# Antibody Fv variants against FDXACB1

The surface covered by this antibody Fv centred on a lysine-rich loop of human ferredoxin-fold anticodon-binding domain-containing protein 1 (FDXACB1). It extended onto the start of the following helix and a largely hydrophobic patch on neighbouring strands.

Target sequence: LYPPCYVHDVSFWIDQKKGFDELEFHTVARAVSQDTIISIQFLSRFQHPKTQQVSLCYRLTYQTCDKALTQQQVASMQSQFRKEIQQHLYVIPR

Starting design: VH: QVQLVQSGAEVKKPGATVKISCKVSGYTFDDYYMHWVQQAPGKGLEWMGRVDPEDGYTKYDPKFQGRVTITADTSTDTAYMELSSLRSEDTAVYYCARDYYPDYSWWDYFDYWGQGTLVTVSS VL: DIVMTQSPDSLAVSLGERATINCKSSQSVLYHPDNKNYLAWYQQKPGQPPKLLIYYASTRESGVPDRFSGSGSGTDFTLTISSLQAEDVAVYYCQQYLGHPTFGQGTKLEQL

All structures were computed, and the effect of each substitution was inferred from the modelled interface, not measured. Numbering is sequential along each chain and follows no antibody scheme. Binder residues are marked VH or VL, and unmarked residues belong to the target. Each step was compared with the current lead, initially the starting design.

## 1. VH D55->S + VL H32->F

VH D55 in CDR-H2 had no stable target contact, while VL H32 in CDR-L1 hydrogen-bonded to E22 through both backbone and side chain and lay against E22 and F42. All told, the variant was predicted to bind much more weakly.

No reliable pose emerged. Phenylalanine cannot make histidine's side-chain hydrogen bond, a plausible cause, although the two substitutions were not separated.

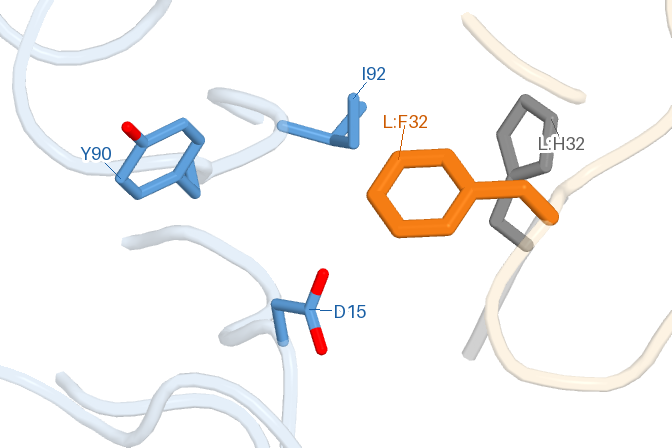
VL H32->F, with the old binder laid onto the new pose, the old side chain gray, the new one orange, and target D15, Y90 and I92 blue. Here and below, any dashes link polar atoms that lie close in one sampled model; the text counts only contacts that most of the models share.

## 2. VH D55->S + VL H32->Y

The same VH substitution was paired with tyrosine in place of VL H32, the partner of E22 and F42. For this pair, predicted binding was far lower.

The binder's placement was again uncertain. Tyrosine can donate a hydrogen bond, but its hydroxyl may reach too far to serve E22.

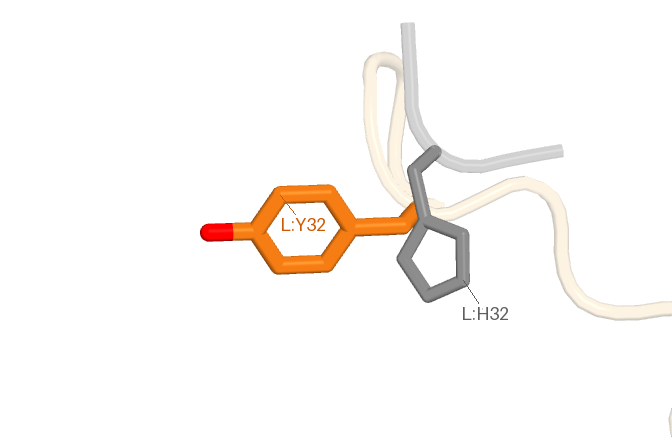
VL H32->Y, with the old binder laid onto the new pose.

## 3. VL L98->Y

VL L98 in CDR-L3 rested against L23 on the target's helix. For this variant, the modelled interface bound better, and it became the current lead.

VL Y98 kept the L23 contact while also packing against E22 and hydrogen-bonding to it. Elsewhere, the VL P33 backbone gained a hydrogen bond to R45. A ring tipped with a hydroxyl probably suited this pairing of hydrophobic and acidic neighbours.

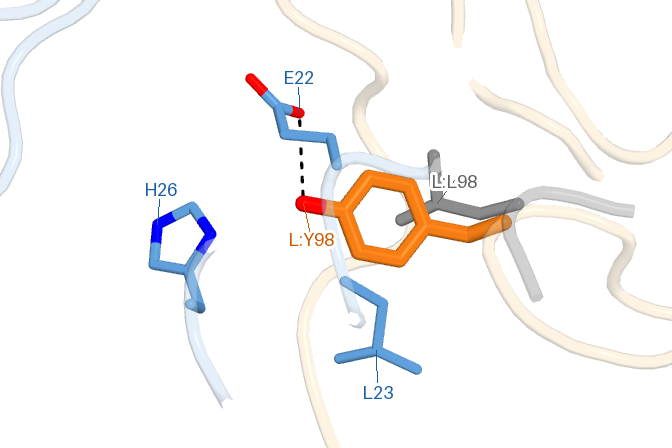
VL L98->Y beside target E22, L23 and H26.

## 4. VH W106->K

VH W106 in CDR-H3 covered K18, G19, D21 and Y90, and shared a backbone-to-backbone hydrogen bond with F20. In the prediction, the substitution was a non-event for binding, and it was not kept.

VH K106 retained the backbone bond and formed a salt bridge with E24, as did VH K59. It no longer touched K18 or Y90, and packing on V54 and L23 was reduced elsewhere, so gains and losses may have cancelled.

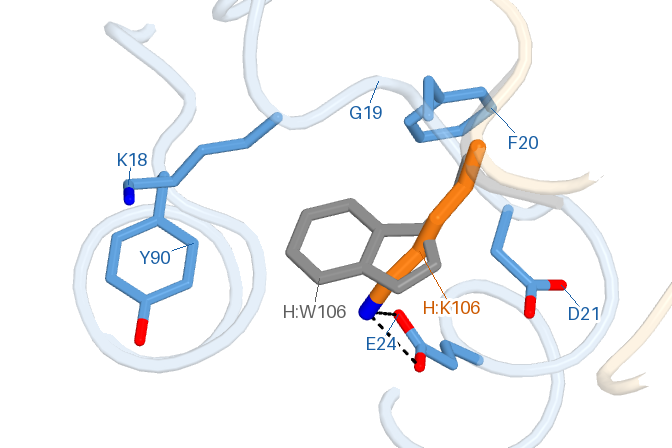
VH W106->K with target K18 through D21, E24 and Y90.

## 5. VH W107->M

VH W107 in CDR-H3 donated a hydrogen bond to D21. Methionine, when placed in the current lead, shifted predicted binding sharply downward.

The complex could not be modelled with confidence. Methionine lacks both the indole NH and the rigid ring, either of which may have mattered.

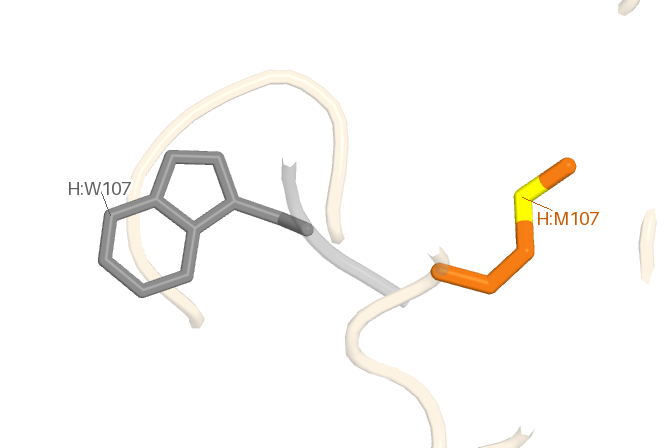
VH W107->M, with the old binder laid onto the new pose.

## 6. VH W107->Y

Tyrosine next replaced the same tryptophan, the hydrogen-bond partner of D21. Overall, this variant was expected to bind much more weakly.

It too lacked a dependable pose. An aromatic donor alone was apparently insufficient, suggesting that the indole's shape and donor position both counted.

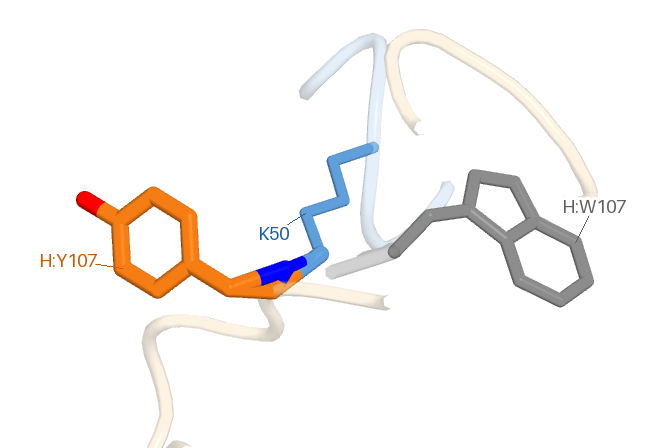
VH W107->Y near target K50, with the old binder laid onto the new pose.

## 7. VL Q27->L

VL Q27 in CDR-L1 only grazed L23. With leucine, computed binding was steady, and the current lead was unchanged.

VL L27 was just as peripheral, which probably explained the tolerance. Salt bridges from VH D52 to K17 and VH D55 to K18 disappeared, as did the backbone bond between VH W106 and F20, without evident cost.

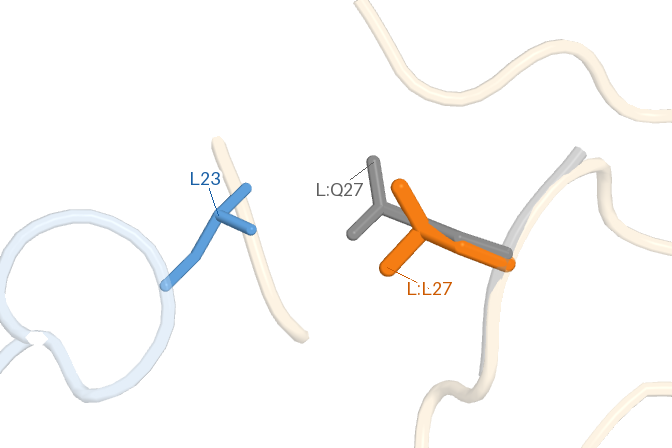
VL Q27->L beside target L23.

## 8. VH W106->H

Histidine replaced the tryptophan that lay across K18, G19, D21 and Y90. The resulting interface was predicted to bind better, and the substitution was carried forward.

VH H106 packed along G19, F20 and D21, kept the backbone bond with F20, and added a hydrogen bond to the K18 backbone. A compact polar ring may have matched the loop's exposed main chain better than tryptophan or flexible lysine.

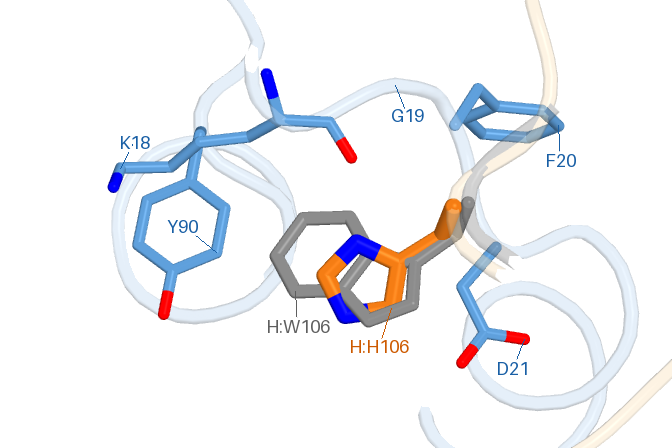
VH W106->H with target K18 through D21 and Y90.

## 9. VH Y57->L + VL H32->L

VH Y57 in CDR-H2 hydrogen-bonded to Y90, and VL H32 engaged E22 and F42. As modelled, the pair was a large loss for binding.

Both leucines still touched those partners, and VL L32 kept the backbone bond to E22, but both side-chain hydrogen bonds were gone. VL Y31 also lost its packing on F20, while VH gained contacts with Q16 and K18. Given steps 1 and 2, the missing histidine was a likely but unproven cause.

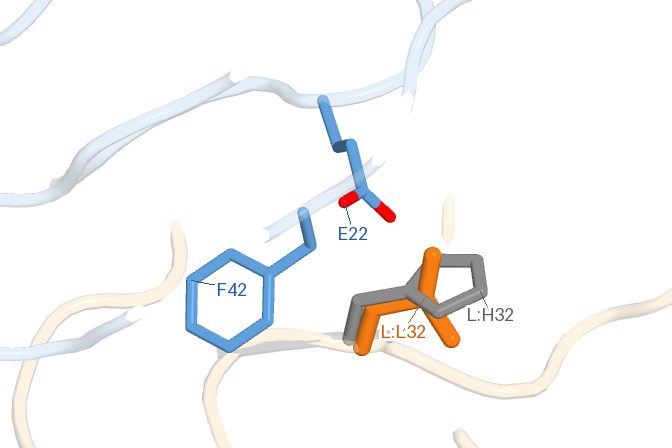
VL H32->L beside target E22 and F42.

## 10. VL L30->K

VL L30 in CDR-L1 made only marginal contact with E22. Lysine, when placed in the current lead, left predicted binding where it was and was not adopted.

VL K30 formed no salt bridge with E22, and a backbone hydrogen bond from VH D30 to K17 was lost. A complementary charge seemed to offer little at this fringe position.

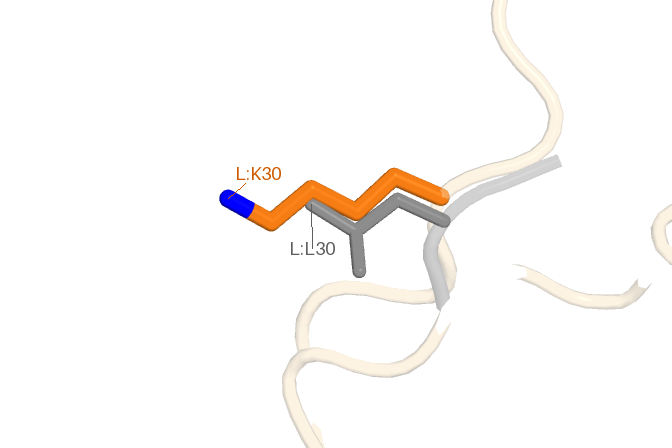
Close-up of VL L30->K.

## 11. VL P33->W

VL P33 in CDR-L1 sat against F42 and L56, with its backbone hydrogen-bonded to R45. All told, the tryptophan variant was predicted to bind far more weakly.

VL W33 additionally packed against I14 and R45, but VH Y104 lost its hold on R45 and VL Y31 its packing on F20. The bulky ring probably crowded its neighbours, and removing proline may have loosened the loop.

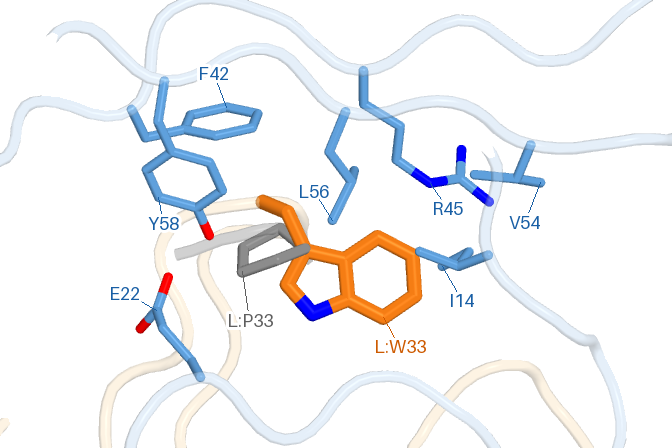
VL P33->W among target residues including I14, F42, R45 and L56.

## 12. VH Y57->F + VH Y104->I

VH Y57 hydrogen-bonded to Y90. VH Y104 in CDR-H3 contacted I14, R45 and V54, hydrogen-bonded to R45, and paired backbones with F20. For this combination, predicted binding was higher, and both substitutions entered the current lead.

VH F57 merely brushed Y90, while VH I104 preserved the packing and the backbone bond. Neither hydroxyl therefore appeared essential. Isoleucine may have fitted the hydrophobic patch more comfortably, but the contacts did not explain the gain, and neither change was tested alone.

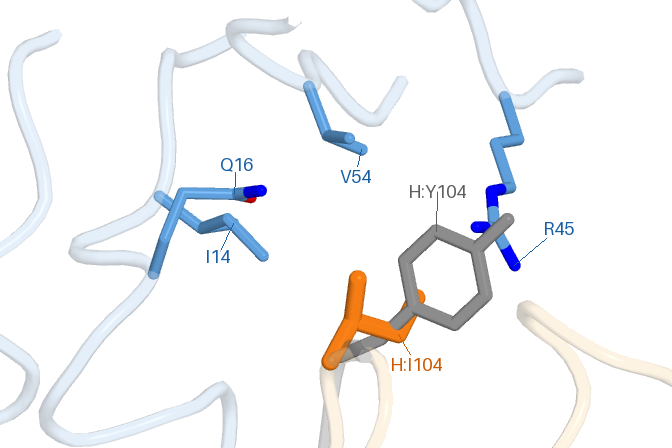
VH Y104->I with target I14, Q16, R45 and V54.

## 13. VL H32->K

VL H32, still bonded to E22 and lying against F42, was replaced on its own. For this variant, the interface was predicted to bind far worse.

No trustworthy pose was obtained. A positive charge facing E22 apparently could not stand in for histidine's combination of a short ring and a well-placed hydrogen bond.

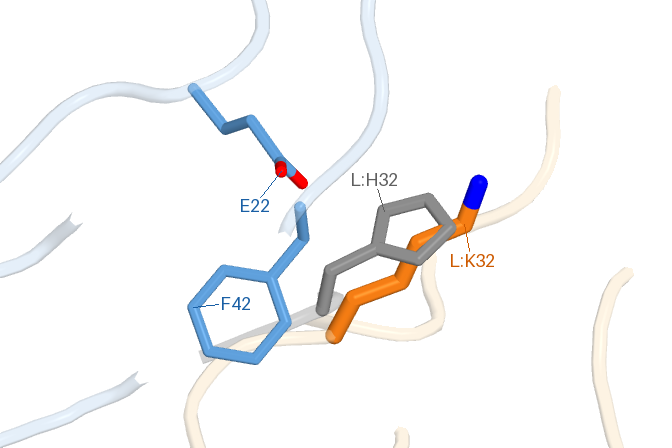
VL H32->K beside target E22 and F42.

## 14. VH I104->H + VL P33->Y

VH I104 nestled against I14, R45 and V54, and VL P33 against F20, F42 and L56. By the prediction, the pair was a heavy loss for binding.

VH H104 kept I14 and its backbone bond but lost R45 and V54. VL Y33 added contacts with R45 and E22, yet VL H32 lost a hydrogen bond to E22, VL Y31 its packing on F20, and VL I2 its contact with L23. Crowding, as suspected in step 11, and poorer packing at VH 104 could both have contributed.

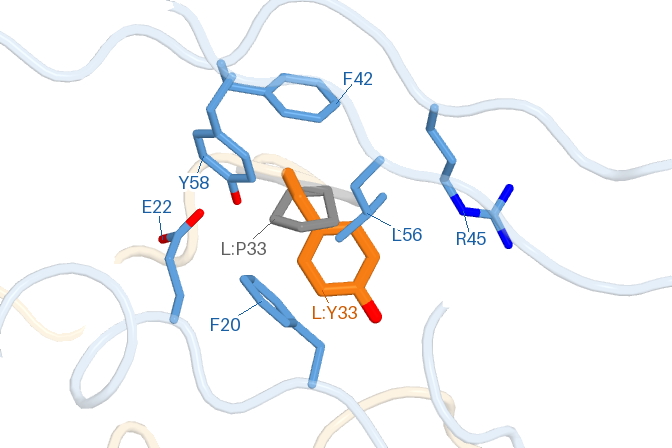
VL P33->Y among target residues including F20, E22, F42, R45 and L56.

## Final design and target preferences

The best design came from step 12 and carried VH Y57->F + VH Y104->I + VH W106->H + VL L98->Y. It was predicted to bind far better than the start, with a confidently modelled interface.

Final sequence: VH: QVQLVQSGAEVKKPGATVKISCKVSGYTFDDYYMHWVQQAPGKGLEWMGRVDPEDGFTKYDPKFQGRVTITADTSTDTAYMELSSLRSEDTAVYYCARDYYPDISHWDYFDYWGQGTLVTVSS VL: DIVMTQSPDSLAVSLGERATINCKSSQSVLYHPDNKNYLAWYQQKPGQPPKLLIYYASTRESGVPDRFSGSGSGTDFTLTISSLQAEDVAVYYCQQYYGHPTFGQGTKLEQL

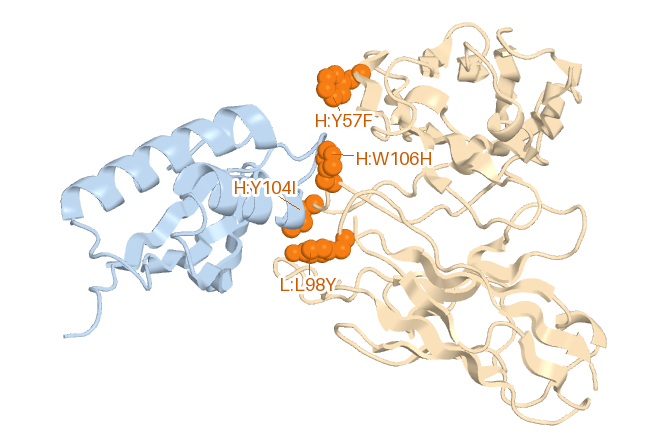
The final complex, with the target pale blue, the binder pale orange, and side chains that differ from the start as orange spheres.

Along the target's loop, the predictions favored a compact polar ring at VH 106 for the K18 backbone and tryptophan at VH 107 for D21. At VH 104, which paired backbones with F20, they favored designs with a hydrophobic side chain reaching I14 and V54. Acidic residues flanked this core, with VH D52 and VH E54 meeting K17 and VH D103 meeting R45, though none was varied.

Around E22, L23 and F42, the predictions favored histidine at VL 32, proline at VL 33 and tyrosine at VL 98, alongside the unvaried VL Y31. Changes at peripheral VL 27 and VL 30 brought no predicted benefit. The substitutions to avoid were replacements of VL H32 or VH W107, and large aromatics at VL 33, whose extra contacts came with losses among their neighbours.